A tryptophan stood among the helical residues of this site, flanked in sequence by arginines and a methionine, while nearby strands and loops supplied phenylalanines, prolines and aspartates. The site belonged to a DUF4369 domain-containing protein from Bacteroidota, and the binder was a 74-residue helical miniprotein. Nothing was measured experimentally; all structures and binding effects were computational predictions.

Target sequence: MGALNILRMFCVTGTIAALAACGRSTYIIDGTVDTYGFEGKTLTIVEFTPHSSVIHDSCLVSHGKFGMKGKTDDIRLVFLCRDDQPIMPLYLESGRVRVIIQTSGIQCSGTRQNDLLSSFLMQKKPLDNMYDDVWRRRMEMLRSGSVDRDIMSRLQDSLQSIVSECENLIYSFITSNYNEKASVGVFAMLTVNPGTRISTLMKRILDEAPEDFLENPAIKDYIQRAGYVRIR

Starting binder: MNEEFIEKQLKFALRRIAKKYGMKVSELAKLIDKFSEEELLSFSQINMALKMMGVDPKKYLEILKKVKKEFEKE

Predicted structure:
Amino acid sequence: MGALNILRMFCVTGTIAALAACGRSTYIIDGTVDTYGFEGKTLTIVEFTPHSSVIHDSCLVSHGKFGMKGKTDDIRLVFLCRDDQPIMPLYLESGRVRVIIQTSGIQCSGTRQNDLLSSFLMQKKPLDNMYDDVWRRRMEMLRSGSVDRDIMSRLQDSLQSIVSECENLIYSFITSNYNEKASVGVFAMLTVNPGTRISTLMKRILDEAPEDFLENPAIKDYIQRAGYVRIR
Amino acid sequence: MNEEFIEKQLKFALRRIAKKYGMKVSELAKLIDKFSEEELLSFSQINMALKMMGVDPKKYLEILKKVKKEFEKE
């Protein structure tokens, strides 16, 4: 009984090990920190799905540095989290990614999907800053109780203009990169709204998409529930 | 199940927004009634993780109202 079970385990283990070696690759995440609030904190790599969250890795920030290393069998969109708060998306993929955490923001580079995602996020950042500045001005006016209708209307027009520029950036990035995992990630994170119908932006992107994009699980379930129908 | 995580993320988001805008979180909480539901759904400000989890808008707004009431007392 035990000898036969051990032999079966050995044969199965050997087969699995061979398949795992062929289908698994090493990821390395190297980080530096040049800002407050990170020393001694736990950083985690977390994958969020509608059904669960999965912690793939963790480390401690020590002396302004951190590092993580492991195996992955796929390219996965994950989040760098400080303790339990997500702070930035990144891809868990084969290769070495460099993460630089500064007061001005977080950047990563060194692998294909992370280079694409980071470049997109860097292009979006000025638009995000402009959006935040307009919101700050709205909040100051509302807090003061001195609401000038003409100024508030111009602030609303500015928000709509910035949103339009963000949508153009999202559209351009996704339609130029349909064959990349990063385009699916940007779609899922920035165009999908909880419980909402398909937006004009989403429809434009989906109408032009190749079948591989539409068949991605992160896309497929949403568009089927939303009732998306491609028009030829 | 995910309610505690959503609540925590909303609290972090509101405190970060208040700090960024130079106001007390209680002041921001009082202003929430002046925003549309679409504007309130964006208050987590680039909480891409919540979008990946597929959070129900009604549950999100419900929790936001709970957090609003807690923060108004500060």

In the starting model, the binder's first helix ran past the target's Asp84 and Gln85. Its middle helices faced the target helix bearing Trp135, and its fourth helix met a nonpolar patch around the target's Phe48, Phe79 and Met189. Every change was made in the binder, on the running best, which was initially this design.

In trial 1, changing Lys20 to Tyr and Met53 to Asn seemed to hurt predicted binding badly. No reliable bound arrangement emerged. Lys20 had formed a salt bridge with the target's Asp132, and Met53 had rested on the target's Phe48. Losing either the charge pair or the nonpolar cover could have been responsible.

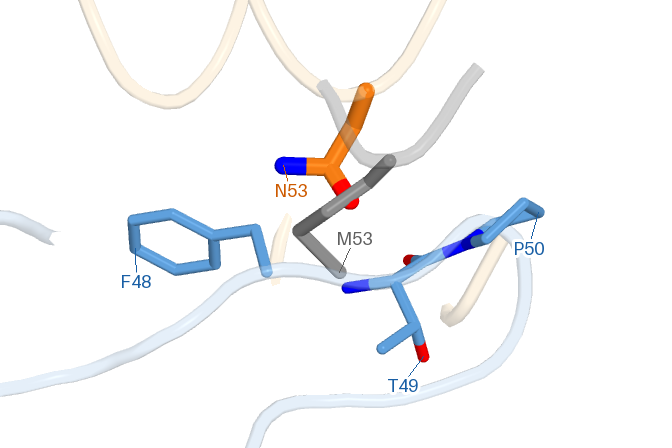
Met53 to Asn near the target's Phe48, Thr49 and Pro50, with the old side chain gray, the new one orange and target residues blue. Each close-up shows one of several predicted models, with close polar atoms joined by dashes; some don't hold up in repeat predictions, and the text doesn't count them.

With Phe12 to Tyr and Leu28 to Tyr in the sequence, trial 2 left predicted affinity essentially unchanged. Tyr12 lay against the target's Gln85 as phenylalanine had, and Tyr28 made fuller contact with the target's Met139. Both rings apparently fitted without adding much, and neither was kept.

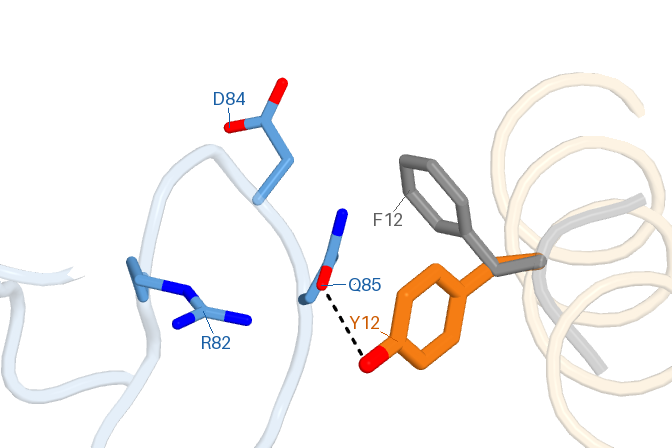
Phe12 to Tyr beside the target's Arg82, Asp84 and Gln85.

Trial 3 compared Tyr21 to Phe and Glu39 to His with the running best, and the computed outcome was strongly negative. The binder could not be placed with confidence. Tyr21 had touched the target's Trp135, Arg136 and Met139, while Glu39 had paired with the target's Arg138. Phenylalanine kept the ring, whereas histidine gave up the negative charge, making it the likelier culprit.

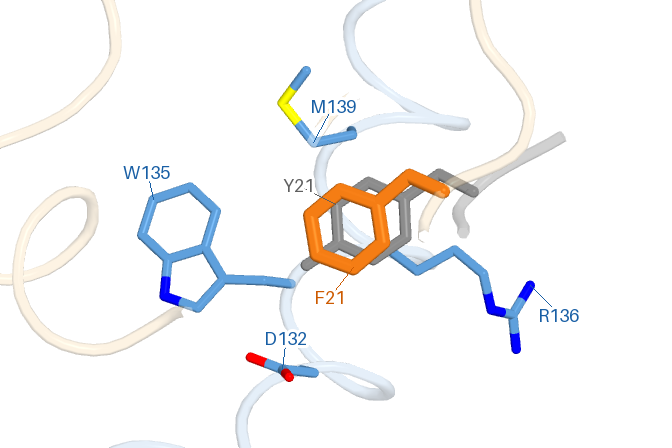
Tyr21 to Phe among the target's Asp132, Trp135, Arg136 and Met139.

With Leu31 to Lys, Glu39 to Gly and Met53 to Leu, the binder of trial 4 was predicted to hold the target far less firmly. Again no dependable complex formed. Lysine put a positive charge where leucine had met the target's Met139, Leu142 and Arg143. Glycine removed the partner of the target's Arg138, and Leu53 altered the shape offered to its Phe48. Their effects could not be separated.

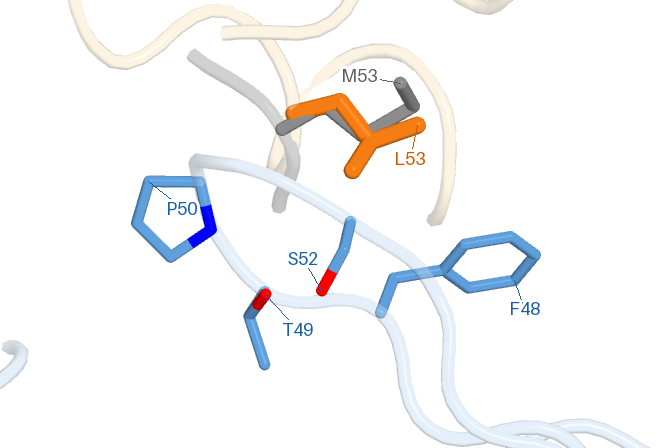
Met53 to Leu near the target's Phe48, Thr49, Pro50 and Ser52.

For Phe12 to Arg, Ala49 to Val and Lys51 to Arg, in trial 5, the direction of predicted binding was upward. Arg12 stayed against the target's Gln85 and added a salt bridge to Asp84. Val49 brought more nonpolar bulk to the target's Phe48, Phe79 and Pro86. Where Lys51 had only grazed the surface, arginine hydrogen-bonded to the target backbone at Met189 and Val192, a role suited to its broad guanidinium group. Any of these may have helped, and all three entered the running best.

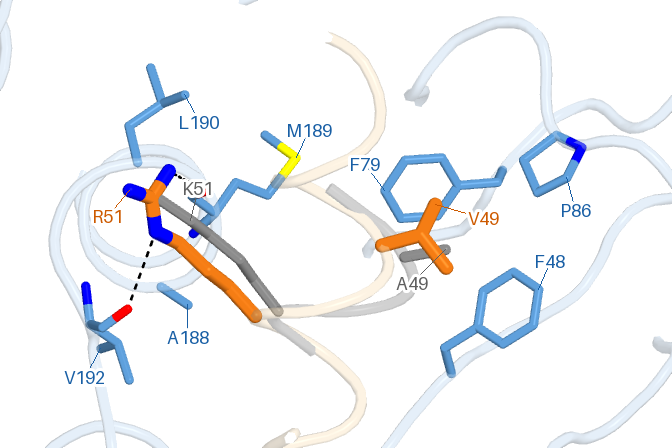
Lys51 to Arg and Ala49 to Val, with the target's Phe48, Phe79, Pro86, Met189 and Val192.

For modelled binding, Leu31 to Gln with Lys34 to Ile proved detrimental in trial 6. Gln31 still reached the target's Met139 and Leu142 but lost Arg143, while Ile34 met Leu142 as lysine had. A polar amide was plausibly a poorer neighbor for those nonpolar side chains.

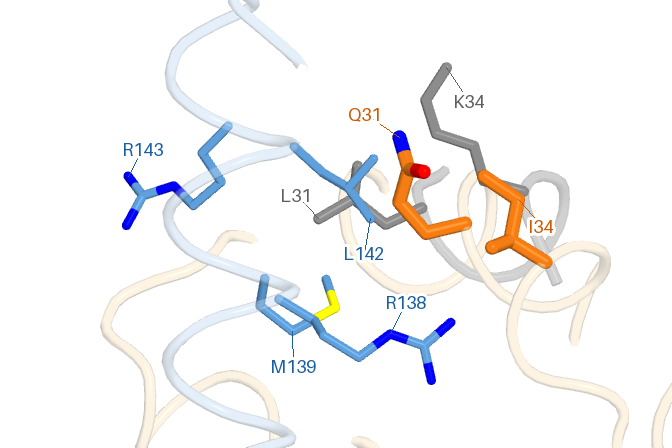
Leu31 to Gln and Lys34 to Ile facing the target's Arg138, Met139, Leu142 and Arg143.

In trial 7, Arg12 to His and Phe43 to Met seemed to make little difference to predicted binding. His12 traded the salt bridge with the target's Asp84 for a hydrogen bond to Gln85, and Met43 preserved nonpolar contact with the target's Trp135. Both looked like serviceable substitutes, but the running best stood.

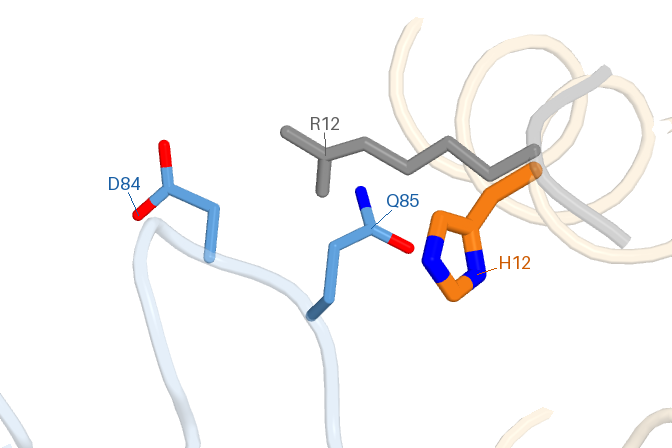
Arg12 to His beside the target's Asp84 and Gln85.

Once Lys8 to Glu and Phe43 to Lys were introduced in trial 8, expected affinity fell. Glu8 lost the salt bridge to the target's Asp84, presumably through like-charge repulsion, and the binder's Arg12 lost its bridge too. Lys43 left the target's Trp135 for Asp132, so both regions were disturbed.

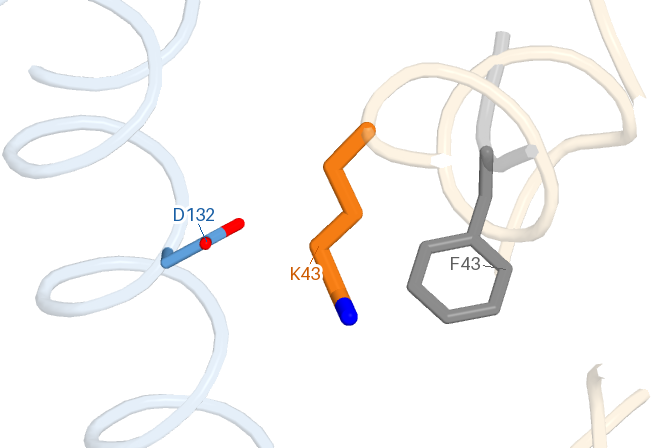
Phe43 to Lys near the target's Asp132, with the old binder laid onto the new pose.

Against the running best, Glu39 to Ser and Phe43 to Tyr gave a sharply negative computed result in trial 9. Ser39 lost the salt bridge with the target's Arg138, Tyr43 found no stable partner, and the binder settled in a different position. Every replacement of Glu39 had accompanied a large loss, suggesting that its charge mattered, although it was never changed alone.

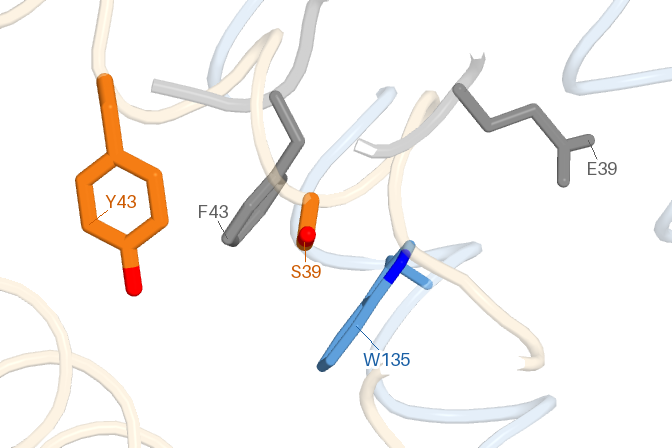
Phe43 to Tyr and Glu39 to Ser near the target's Trp135, with the old binder laid onto the new pose.

With Arg16 to Asp and Asp56 to Glu, the binder of trial 10 held the target more firmly in the prediction. The contacts did not explain this: Asp16 merely brushed the target's Gln85, and Glu56 gave up a faint contact with the target's Gly195. Both changes were carried forward.

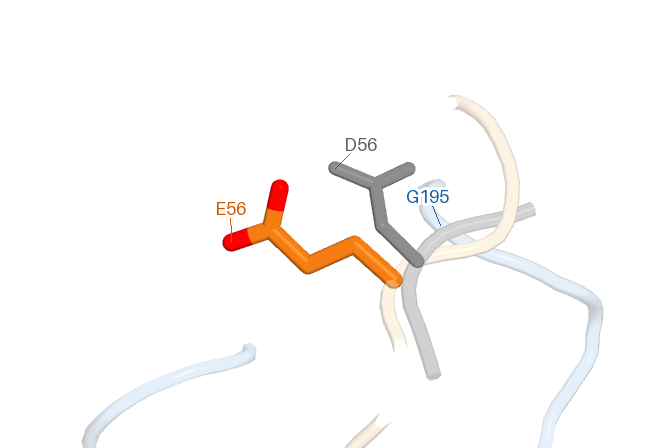
Asp56 to Glu near the target's Gly195.

Tyr21 to Phe and Glu37 to Pro, in trial 11, moved predicted binding upward. Phe21 kept the target's Trp135 and Arg136 but released Met139, which the binder's Met23 took up. The binder's Ile17 and Leu40 also closed on Trp135, perhaps improving its burial. Pro37 had no lasting target contact, though proline can steady the start of a helix. Both were retained, and the tolerance of Phe21 pointed further toward His39 as the trouble in trial 3.

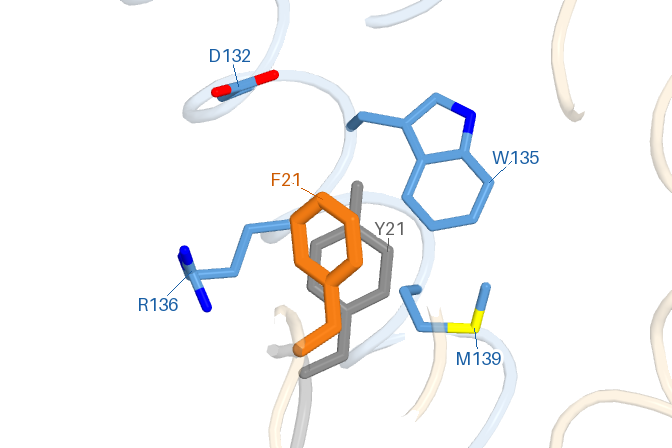
Tyr21 to Phe among the target's Asp132, Trp135, Arg136 and Met139.

In trial 12, Lys34 to Glu, Leu40 to Glu and Met48 to Trp were together detrimental to computed binding. Glu34 stayed on the target's Leu142, and Trp48 kept the target's Phe79, Pro89 and Met189 but lost Leu190. Glu40 set a carboxylate against the target's Trp135, probably a poor exchange for leucine.

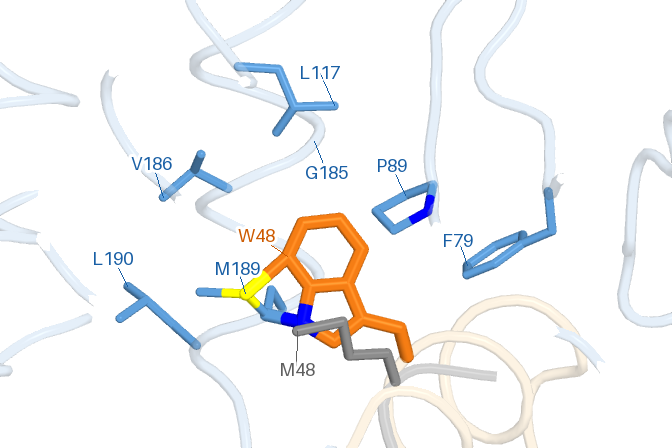
Met48 to Trp among the target's Phe79, Pro89, Met189 and Leu190.

Changing Leu31 to Trp and Met48 to Arg in trial 13 appeared to damage predicted binding severely. Trp31 spread over the target's Met139, Leu142 and Arg143, but Arg48 scarcely reached the nonpolar patch that methionine had filled, and the binder moved. The cost of burying a charge offered a likely explanation, though the bulk of Trp31 may have contributed.

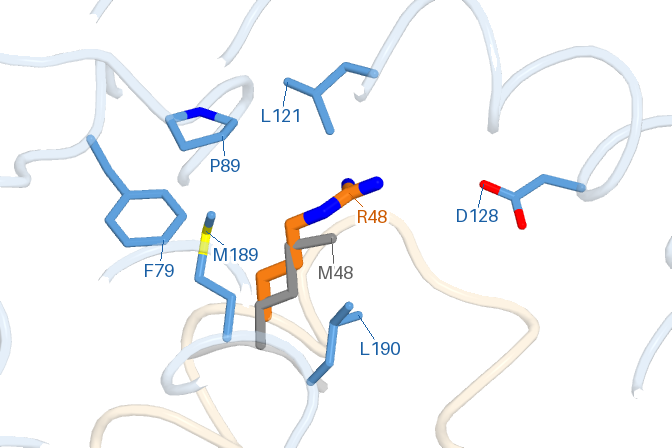
Met48 to Arg near the target's Phe79, Pro89, Asp128 and Met189.

After Arg51 to Tyr and Met52 to Leu, in trial 14, predicted affinity was much lower. Tyr51 lay against the target's Ala188 and Met189 without arginine's backbone hydrogen bonds. Met52 had reached the target's Phe48, Leu77, Ala188 and Met189, whereas the shorter, branched leucine met only Phe79. The binder was displaced, perhaps because neighboring anchors had loosened together.

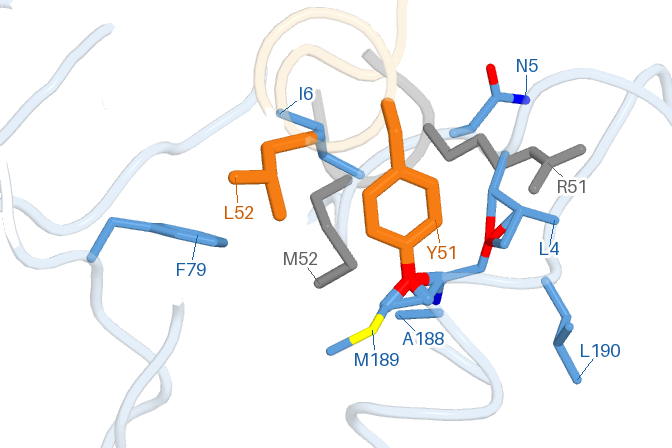
Arg51 to Tyr and Met52 to Leu near the target's Phe79, Ala188, Met189 and Leu190, with the old binder laid onto the new pose.

Trial 15 set Leu14 to Val, Leu40 to Glu and Glu56 to Asp against the running best, with a negative computed outcome. Position 14 lay off the interface, and Glu40 lost contact with the target's Trp135. Glu56 had by then settled against the target's Pro194 and Gly195, which the shorter aspartate only skimmed. Either lost contact could have mattered.

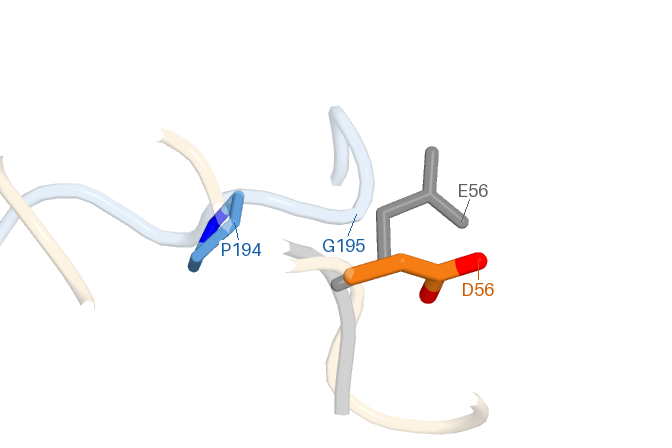
Glu56 to Asp beside the target's Pro194 and Gly195.

With Phe43 to Lys and Arg51 to Ser, the binder of trial 16 was predicted to grip less firmly. Lys43 gained a salt bridge to the target's Asp132 while still touching Tyr131 and Trp135. Ser51 hydrogen-bonded to the target's Ala188 backbone and Thr191 instead of the Met189 and Val192 backbone. These new bonds apparently did not repay the loss of the aromatic ring and arginine's reach.

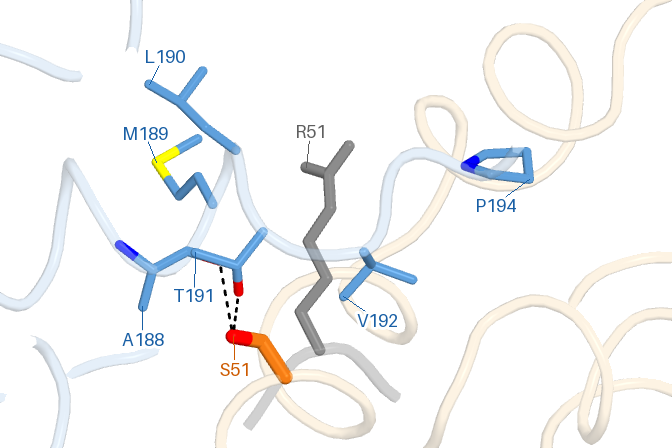
Arg51 to Ser beside the target's Ala188, Met189, Thr191 and Val192.

Lys34 to Glu and Met48 to Trp, in trial 17, sent predicted binding in no clear direction. Glu34 remained on the target's Leu142, while Trp48 kept methionine's partners and also reached the target's Leu121, suggesting room for a larger nonpolar group. Neither change was kept. Trial 12 had differed only by Leu40 to Glu, which singled out that change as the source of its loss.

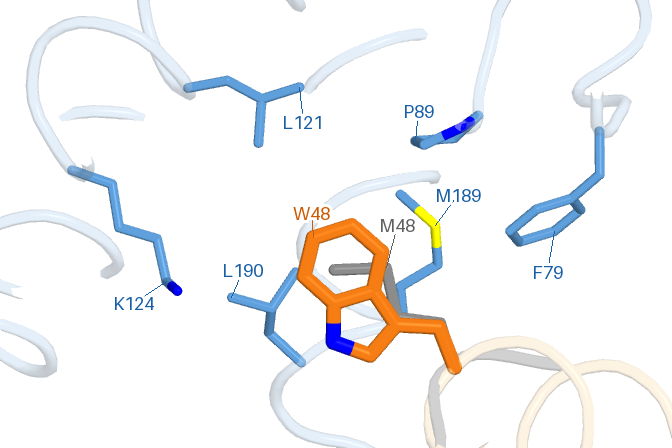
Met48 to Trp among the target's Phe79, Pro89, Leu121, Met189 and Leu190.

For predicted binding, Arg12 to Ala, Leu31 to Phe and Phe35 to Leu were detrimental in trial 18. Ala12 forfeited arginine's bonds to the target's Asp84 and the Asp83 backbone. Phe35 had spanned the target's Trp135, Arg138, Met139 and Leu142, but leucine reached only Trp135. Phe31 broadened its contact with the same target helix, apparently without making up the difference.

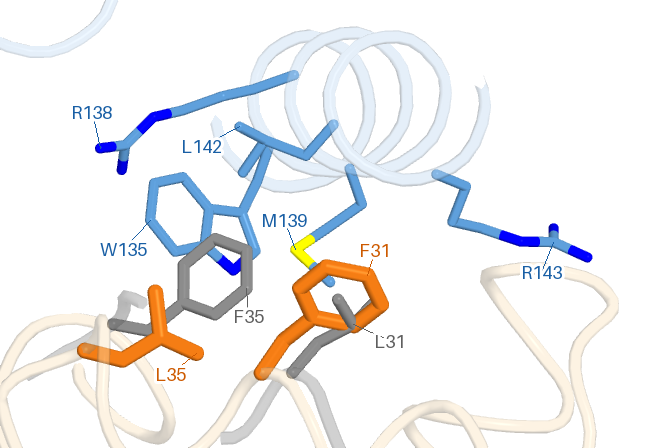
Phe35 to Leu and Leu31 to Phe facing the target's Trp135, Arg138, Met139, Leu142 and Arg143.

The overall best was the design from trial 11, predicted to bind far better than the start, with a confidently modelled interface. It carried Phe12 to Arg, Arg16 to Asp, Tyr21 to Phe, Glu37 to Pro, Ala49 to Val, Lys51 to Arg and Asp56 to Glu.

Final binder: MNEEFIEKQLKRALRDIAKKFGMKVSELAKLIDKFSPEELLSFSQINMVLRMMGVEPKKYLEILKKVKKEFEKE

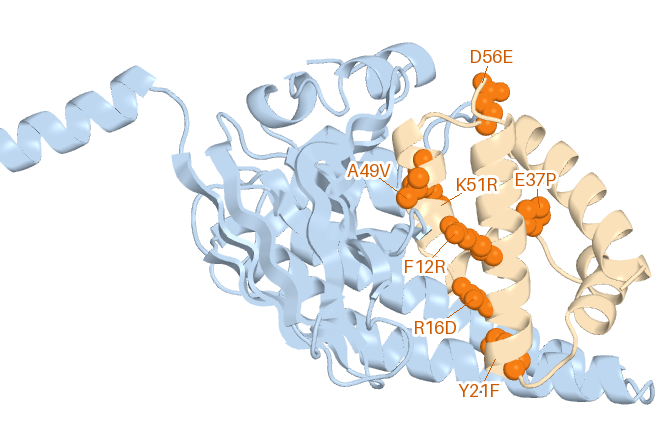
The final complex, with the target pale blue, the binder pale orange and side chains that differ from the start as orange spheres.

The predictions favored a binder that surrounded the target's Trp135 with nonpolar side chains at positions 17, 21, 35, 40 and 43, and kept leucine at 31 against the target's Leu142. On the patch around the target's Phe48, Phe79 and Met189, they favored methionines at 48, 52 and 53 and valine at 49, with tryptophan tolerated at 48. Around these regions, the binder's Lys8 and Arg12 paired with the target's Asp84, Lys20 with Asp132, Glu27 with Arg143, and Glu39 with Arg138, while Arg51 bonded to the target backbone.

The clearest thing to avoid was glutamate at binder position 40. Judged only from combined changes, the predictions also disfavored polar or charged residues at 31, lysine at 43, arginine at 48, an acid at 8, and the loss of Phe35, Glu39 or Arg51.